The starting design is an antibody Fv modelled against a bacterial DUF488 domain-containing protein, where it sits mostly on loops.

Target sequence: MTKPPFPASHLRVKRAYEPAASDDGTRLLVDRLWPRGLSRDKADVSDWLKDIAPSTALRQWFGHDPDRWAEFQHRYEIELQQHPSELERIRALAKKQTVTLVYGAHDELHNNAVALRNFLLRGKAGRSAIQKD

Starting design: VH: QVQLQQSGPRLVRPSQTLSLTCAISGDSVTSRDRVWSWIRQSPSRGLEWLGRTFYVDTWYDDYAVSVKSRITVNPDTSRNQFTLQLNSVTPEDTALYYCARDGESDSFGGHPFAYWGQGTLVTVSS VL: QSALTQPASVSGSPGQSITISCTGTSSDDWDIDRVSWYQQHPDKAPKVLLYEASFRPSGVSSRFSGSKSGNTASLTISGLQAEDQADYHCSSTGDNGEDVFGGGTKLTVL

Predicted starting complex, target first:
């Protein structure tokens, strides 16, 4: 078990269609597209980090196919390495408070927010191993 | 193959309710990855989205501000269709009405308005 | 809410390339990445050409391409053909969930 750079309980994932709660803390939408049918007031997000979302090409390739989940995570982690400033912003927030990654997908187990959370919880040793390639 | 087949009256009198039906084949109105919309087209306003219904954990409805006080879009799961009801119509509601299937708005995206019904020209006049 | 502005008409000769613009009102939060383009021939329902600014559904000719810059999305039709004569509509979905269409552009070939 790798030691995360912040308490793991500080980083949560939640569907945009579930009602916001005060204990969600800072709510960050991590989809490229705004959740259909939700107003800004109803979504109640603190910020929209659309650039950290998977590329459109990767999202289209994945196509909600659970058989592609392992490869999706691998490819998405490669994309995430291009956004070190946004990753560090999320980690810095999660050190101090609860951060909830908000997503639209109906599959609560195989989505970009889950993949992003898993990546963010890795320690520097995990990041150094990826970077050596 | 997804197909949308429209039905409903072509003439409605002012102050009455316009009701149109969109029957779905090749898909289900209860599909969680689908959004079901009504759109109309007139020379003066072009294409105009009116509203939609879709199922997530419950049914959601969403309506354009311009018609929100008069519109209802309802699923009919037993007949695999969805309906438009527009109350208190005026001649300004005269238009070619389309039903359409949206894609989902999440990480897995669909094509907005990828499938359209054949259109129903509705005239509102005395 | 954001309005989407398109030119009322454009024209071109067979073989040329033409571009149709779709511009949101400036500081509004409309999502340029949700821009879709539709072709509509007379007496026909619109047909999607592009979604998410630049992606083509299966079966759409590669002569249709999309781009975005700032607050403007563009549809480019290369190798213009007579059957491209039609109305072209852009659309987007704003942060409030409403769908919005542009006013439409009539393309005249020749």
């Amino acid at each position: 078990m790798t030691k995360p750079p912040f308490p793991a309980s500080h980083l949560r994932v939640k569907r945009a269609y579930e009602p916001a709660a005060s204990d969600d803390g800072t709510r960050l939408l991590v989809d490229r597209l705004w959740p259909r049918g939700l107003s800004r007031d109803k979504a109640d997000v603190s910020d929209w980090l659309k650039d950290i979302a998977p590329s459109t090409a990767l999202r289209q390739w994945f196509g909600h196919d659970p058989d592609r989940w392992a490869e999706f995570q691998h490819r998405y982690e490669i994309e995430l390495q291009q956004h070190p400033s946004e990753l560090e912003r999320i980690r810095a927030l999660a050190k101090k408070q609860t951060v909830t990654l908000v997503y639209g997908a109906h599959d609560e187990l195989h989505n970009n927010a889950v993949a992003l959370r898993n990546f963010l919880l890795r320690g520097k040793a995990g990041r150094s191993a990826i970077q050596k390639d | 193959q997804v197909q949308l087949q429209q039905s409903g009256p072509r003439l409605v009198r002012p102050s009455q309710t316009l009701s149109l039906t969109c029957a779905i084949s090749g898909d289900s109105v209860t599909s969680r990855d689908r959004v079901w919309s009504w759109i109309r087209q007139s020379p003066s306003r072009g294409l105009e989205w009116l509203g939609r219904t879709f199922y997530v954990d419950t049914w959601y409805d969403d309506y354009a501000v311009s018609v929100k006080s008069r519109i209802t879009v309802n699923p009919d799961t037993s007949r695999n269709q969805f309906t438009l009801q527009l109350n208190s119509v005026t001649p300004e509601d005269t238009a070619l009405y389309y039903c359409a299937r949206d894609g989902e708005s999440d990480s897995f995206g669909g094509h907005p308005f990828a499938y359209w019904g054949q259109g129903t020209l509705v005239t509102v006049s005395s | 809410q954001s309005a989407l502005t398109q030119p009322a008409s454009v024209s071109g000769s067979p073989g040329q390339s033409i571009t149709i613009s779709c511009t949101g009102t400036s500081s509004d939060d409309w999502d340029i990445d949700r821009v879709s383009w539709y072709q509509q021939h007379p007496d026909k329902a619109p047909k999607v050409l592009l979604y998410e600014a630049s992606f083509r559904p299966s079966g759409v000719s590669s002569r249709f391409s999309g781009s975005k810059s700032g607050n403007t999305a563009s549809l480019t039709i290369s190798g213009l053909q007579a059957e491209d004569q039609a109305d072209y509509h852009c659309s987007s979905t704003g942060d409030n969930g409403e769908d919005v269409f542009g006013g439409g552009t009539k393309l005249t070939v020749l």

All structures and binding outcomes here are computed, not measured. Binder residues carry H: (heavy chain) or L: (light chain), target residues have no prefix, and numbering is sequential along each chain.

CDR-H2 rests on Y17, while CDR-H3 reaches H64 and A105. H:D102 and L:D99 form salt bridges with R36, and other light-chain carboxylates pair with R40, K50 and R59.

## Round 1: CDR-L2

Q: L:F55 rests against T56. Could F to M at position L:55 cost the binder some of its predicted grip?

A: No, the modelled grip stays about as before, and the starting design remains the running best. Methionine lies against Q60 instead, suggesting that either hydrophobic side chain suits this helical surface.

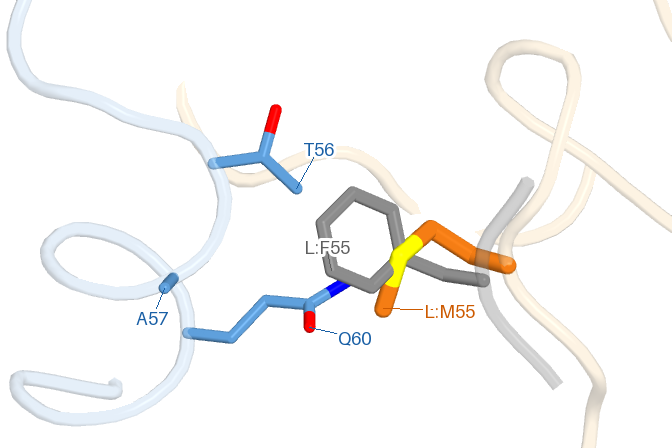
F to M at position L:55 near T56 and Q60, with the old side chain gray, the new one orange and target residues blue. Throughout, dashed lines are the polar contacts of just the one model drawn; the text goes by what most predictions agree on, which may be fewer bonds.

## Round 2: Light framework and CDR-L2

Q: L:Y51 hydrogen-bonds to Q60, while L:E52 touches L33 and pairs with R59. Does Y to H at position L:51, with E to Y at position L:52, improve predicted binding?

A: No, it makes predicted binding far worse, and both are dropped. No reliable pose emerges. Tyrosine cannot replace the salt bridge and the shorter histidine may miss Q60, but either substitution could be responsible.

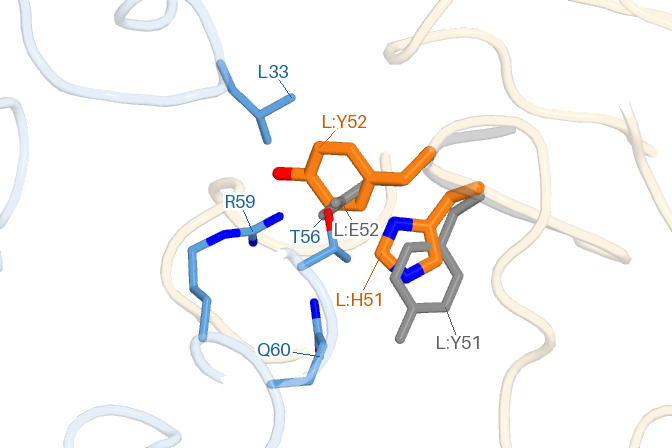
Y to H at position L:51 and E to Y at position L:52, overlaid on the earlier pose near L33, R59 and Q60.

## Round 3: CDR-H3 and CDR-L3

Q: H:F108 lies against H64 and A105, and L:D95 forms a salt bridge with R40. What is the expected outcome of F to D at position H:108 with D to S at position L:95?

A: Probably diminished binding, so the pair is discarded. The variant cannot be placed with confidence. Putting a charge where an aromatic ring was packed may be costly, though that effect is not isolated.

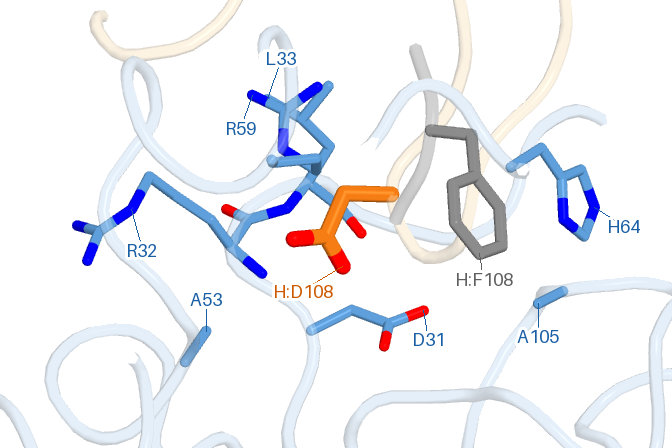
F to D at position H:108, overlaid on the earlier pose near R59, H64 and A105.

## Round 4: CDR-H3 and CDR-L1

Q: H:S105 grazes Y17, P35 and R36, and L:D31 pairs with K50. Does S to E at position H:105, with D to N at position L:31, bring stronger predicted binding than the running best?

A: No, predicted binding weakens sharply, and neither is kept. Without a trustworthy pose, the cause is uncertain: glutamate may crowd the target loops, or K50 may miss its charged partner.

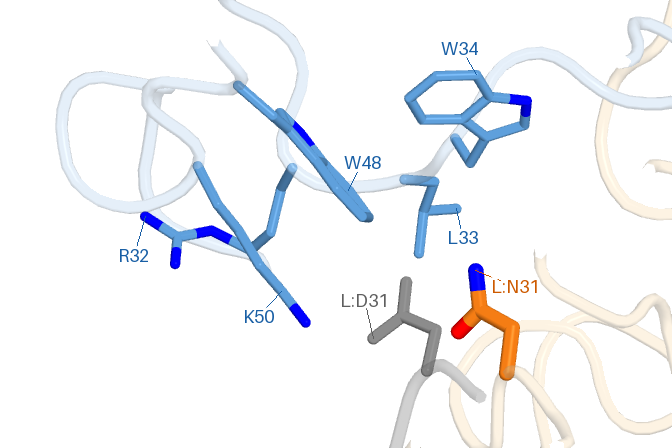
D to N at position L:31, near W34, W48 and K50.

## Round 5: CDR-H2

Q: H:V56 rests on Y17, and H:D57 just brushes R15. Does the variant with V to A at position H:56 and D to S at position H:57 retain less predicted affinity than the running best?

A: No, it is predicted to hold more and becomes the running best. Alanine still meets Y17, and serine lightly touches Y17 and E18. Elsewhere, H:D33 settles against H106 and H:D106 gains a backbone hydrogen bond to H64, while L:D95 eases off R40. Smaller side chains may fit better, and removing a negative charge near E18 may help.

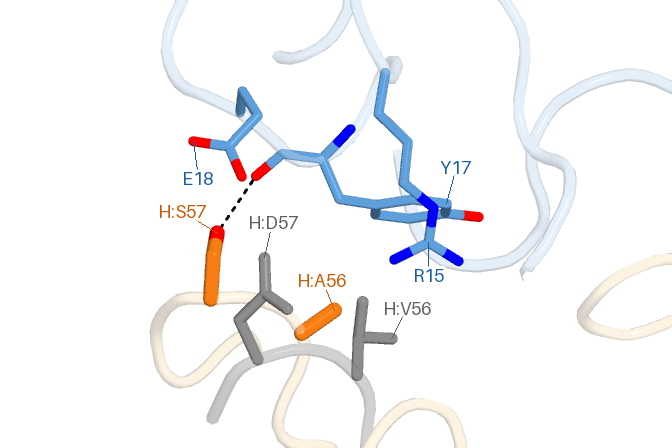
V to A at position H:56 and D to S at position H:57, near R15, Y17 and E18.

## Round 6: CDR-H1

Q: H:R32 forms a salt bridge with E108 but lies near the like-charged R15. Does R to G at position H:32 do anything to predicted binding at all?

A: Yes, it weakens predicted binding, so arginine stays. Glycine makes no lasting contact, and the H:D106 bond to H64 disappears, although H:F108 picks up R59 and N112. The bridge to E108 seems to outweigh any repulsion from R15.

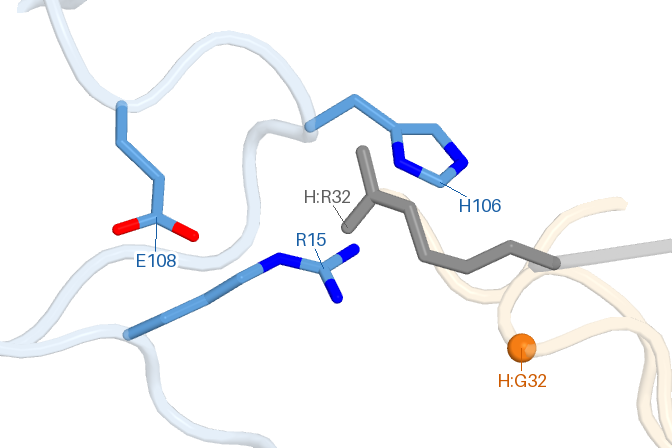
R to G at position H:32, near R15, H106 and E108.

## Round 7: CDR-H1 and CDR-H3

Q: H:R32 pairs with E108, and H:D102 with R36. Could R to Y at position H:32, with D to E at position H:102, cost the binder some predicted grip?

A: Yes, the modelled grip loosens greatly, and both are dropped. Tyrosine hydrogen-bonds to R15 and touches H106, while glutamate keeps the R36 bridge. Losing the E108 bridge probably hurts, and the longer acid may add strain despite its contacts.

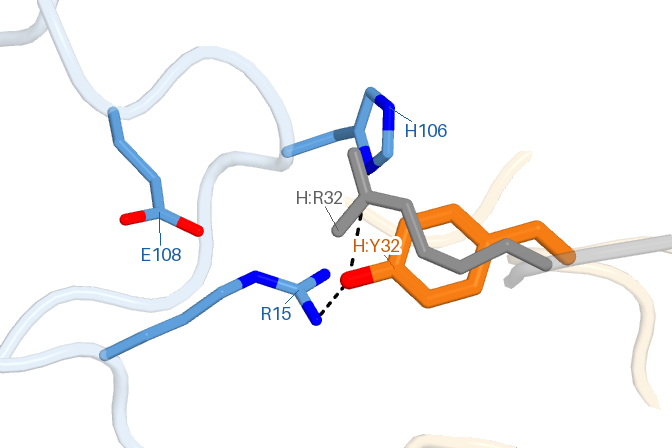
R to Y at position H:32, near R15, H106 and E108.

## Round 8: CDR-H3 and CDR-L1

Q: H:G109 skims R36, while L:R34 touches L33 and hydrogen-bonds to the W34 backbone. Does G to K at position H:109, with R to V at position L:34, improve predicted binding?

A: No, the prediction is roughly neutral, and the running best stands. Lysine finds no steady partner, and valine keeps the L33 contact without the hydrogen bond. That bond may be dispensable, unless the substitutions offset each other.

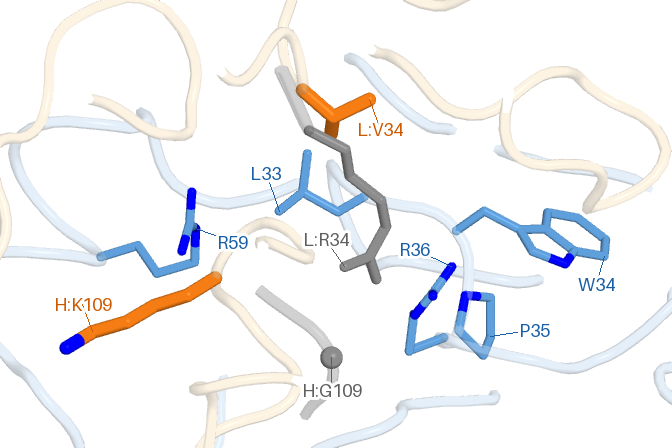
G to K at position H:109 and R to V at position L:34, near L33, W34 and R36.

## Round 9: CDR-H1 and CDR-H2

Q: H:R32 bridges to E108, and H:A56 sits on Y17. What is the expected outcome of R to Q at position H:32 with A to E at position H:56?

A: Probably diminished binding, so neither carries forward. Both new residues hydrogen-bond to H106, and glutamate keeps the Y17 contact while pairing with R15. However, H:D33 loses its own bridge to R15, so the new pairing may merely replace an old one, leaving the loss at E108 uncompensated.

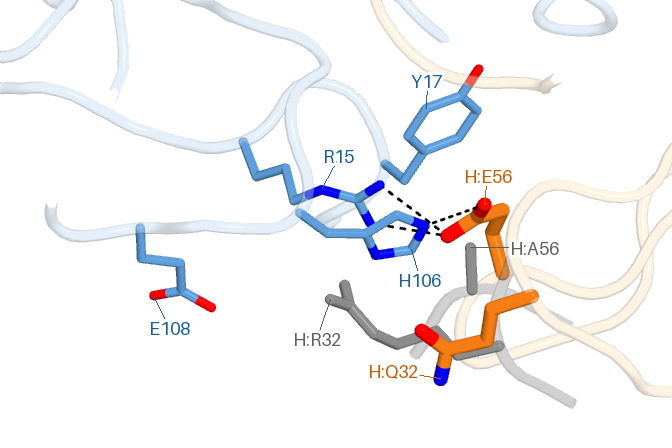
R to Q at position H:32 and A to E at position H:56, near R15, Y17, H106 and E108.

## Round 10: CDR-L3

Q: L:D95 now only grazes R40, and L:G97 brushes L38. Does D to S at position L:95, with G to N at position L:97, bring stronger predicted binding than the running best?

A: Yes, stronger binding is predicted, and both join the running best. Serine has no stable contact, but asparagine lies against L38 and hydrogen-bonds to its backbone. H:F108 gains R59, F62 and N112, while backbone hydrogen bonds to K42 and H64 lapse. The new hold on L38 plausibly helps, though neither substitution is tested alone.

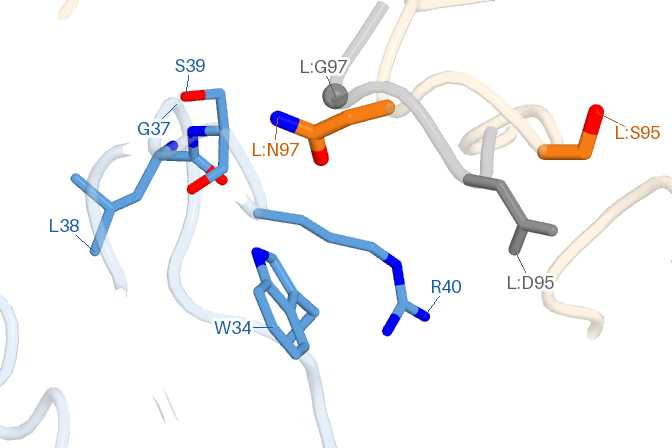
D to S at position L:95 and G to N at position L:97, near L38, S39 and R40.

## Round 11: CDR-H1 and CDR-H3

Q: H:R32 engages H106 and E108, and H:F108 nestles among R59, F62, N111 and N112. Does the variant with R to Y at position H:32 and F to G at position H:108 retain less predicted affinity than the running best?

A: Yes, it is predicted to retain far less and is discarded. Tyrosine keeps only H106, glycine scarcely reaches R59 and H64, and H:D33 loses its hydrogen bond to H106. Giving up both a salt bridge and aromatic packing likely explains the large drop.

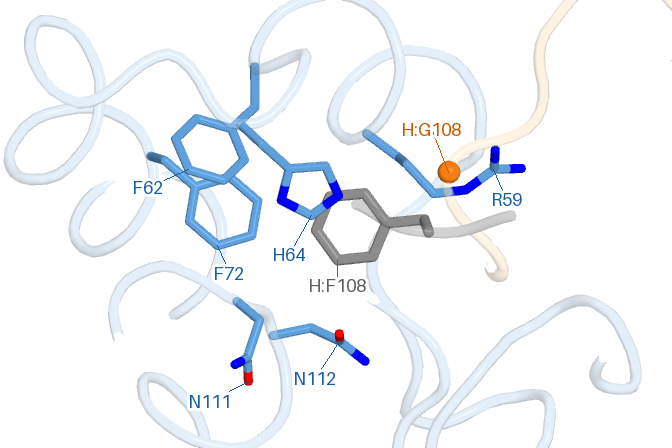
F to G at position H:108, near R59, F62, N111 and N112.

## Round 12: CDR-H1

Q: H:R32 still lies against H106 and pairs with E108. Does R to Y at position H:32, on its own, do anything to predicted binding?

A: Yes, it weakens predicted binding, and arginine stays. Tyrosine touches H106, but the pose shifts and H:D33 loses its bonds to R15 and H106. Arginine's link to E108 may help position this loop. The drop is milder than in round 11, suggesting that removing H:F108 carries its own cost.

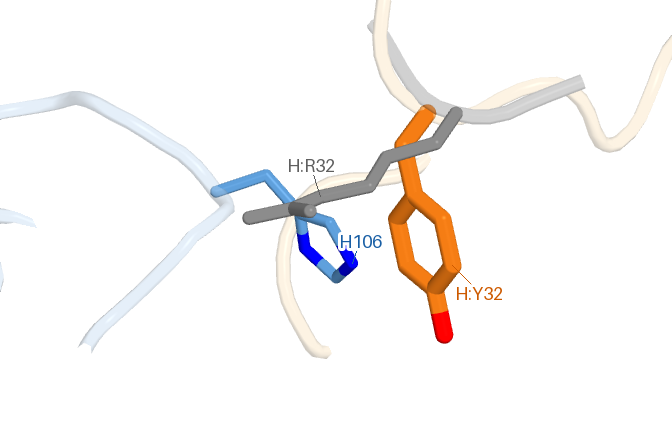
R to Y at position H:32 beside H106, with the old binder overlaid on the new pose.

## Round 13: CDR-L3

Q: L:T93 has no persistent contact with the target. What is the expected outcome of T to W at position L:93?

A: Probably diminished binding, so threonine stays. Tryptophan reaches W34 and R36, but H:R32 loses its packing against H106, and H:F108 leaves R59 and F62 for Y17. The bulky ring may disturb better contacts than it creates.

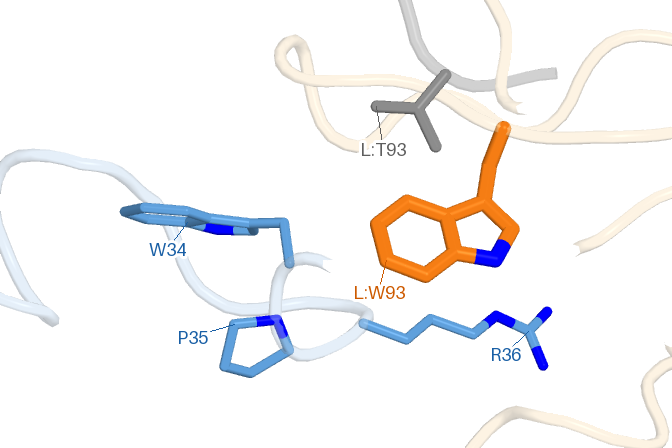
T to W at position L:93, near W34, P35 and R36.

## Round 14: CDR-H1

Q: H:V35 only just reaches R36. Could V to I at position H:35 cost the binder some predicted grip?

A: No, the modelled grip tightens, and this becomes the running best. Isoleucine presses against R36 and L:D33 gains contact with L33, although H:F108 leaves F62 and N112. One extra carbon probably fills a gap beside the arginine without crowding it.

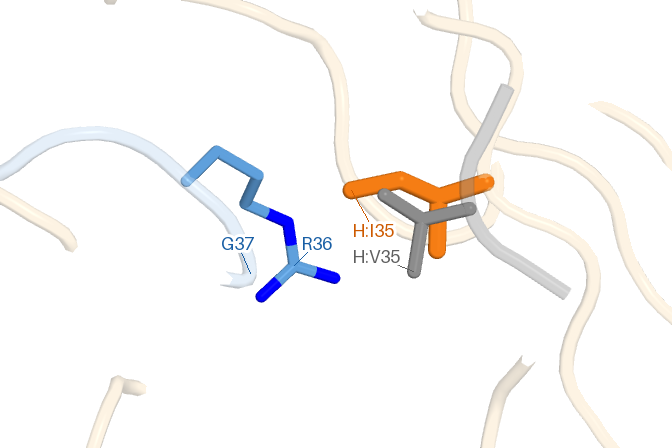
V to I at position H:35, near R36 and G37.

## The overall best

The round 14 design is the overall best, with a confidently modelled interface and far better predicted binding than the start. It carries V to I at position H:35, V to A at H:56, D to S at H:57, D to S at L:95 and G to N at L:97.

Final design: VH: QVQLQQSGPRLVRPSQTLSLTCAISGDSVTSRDRIWSWIRQSPSRGLEWLGRTFYASTWYDDYAVSVKSRITVNPDTSRNQFTLQLNSVTPEDTALYYCARDGESDSFGGHPFAYWGQGTLVTVSS VL: QSALTQPASVSGSPGQSITISCTGTSSDDWDIDRVSWYQQHPDKAPKVLLYEASFRPSGVSSRFSGSKSGNTASLTISGLQAEDQADYHCSSTGSNNEDVFGGGTKLTVL

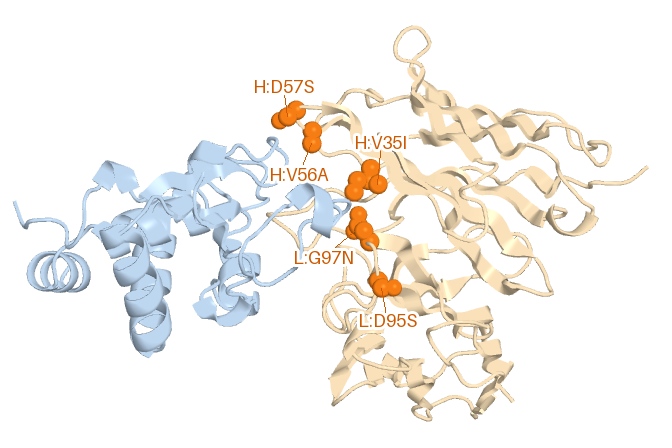
The whole final complex, with the target pale blue, the binder pale orange and side chains that differ from the start as orange spheres.

## What this target wants

The predictions favor a binder that matches the target's charges. In the final model, H:D102 and L:D99 pair with R36, H:D33 with R15, L:D33 with K50 and L:E52 with R59. Arginine is preferred at H:32, facing E108: every variant replacing it fares worse.

They also favor closely fitted packing: isoleucine at H:35 against R36, and phenylalanine at H:108, although its partners vary between models. The aromatic H:F54 and H:Y60 cover Y17, beside a preferred small pair, H:A56 and H:S57. The neutral polar L:S95 and L:N97 are likewise favored together, with asparagine finally resting on G37 and S39. L:55 accepts phenylalanine or methionine.

The predictions argue against tryptophan at L:93 and, less certainly because the substitutions come in pairs, against removing the ring at H:108 or the acids at L:31 and L:52. New contacts alone are a poor guide, particularly when they come at the expense of the salt bridge to E108.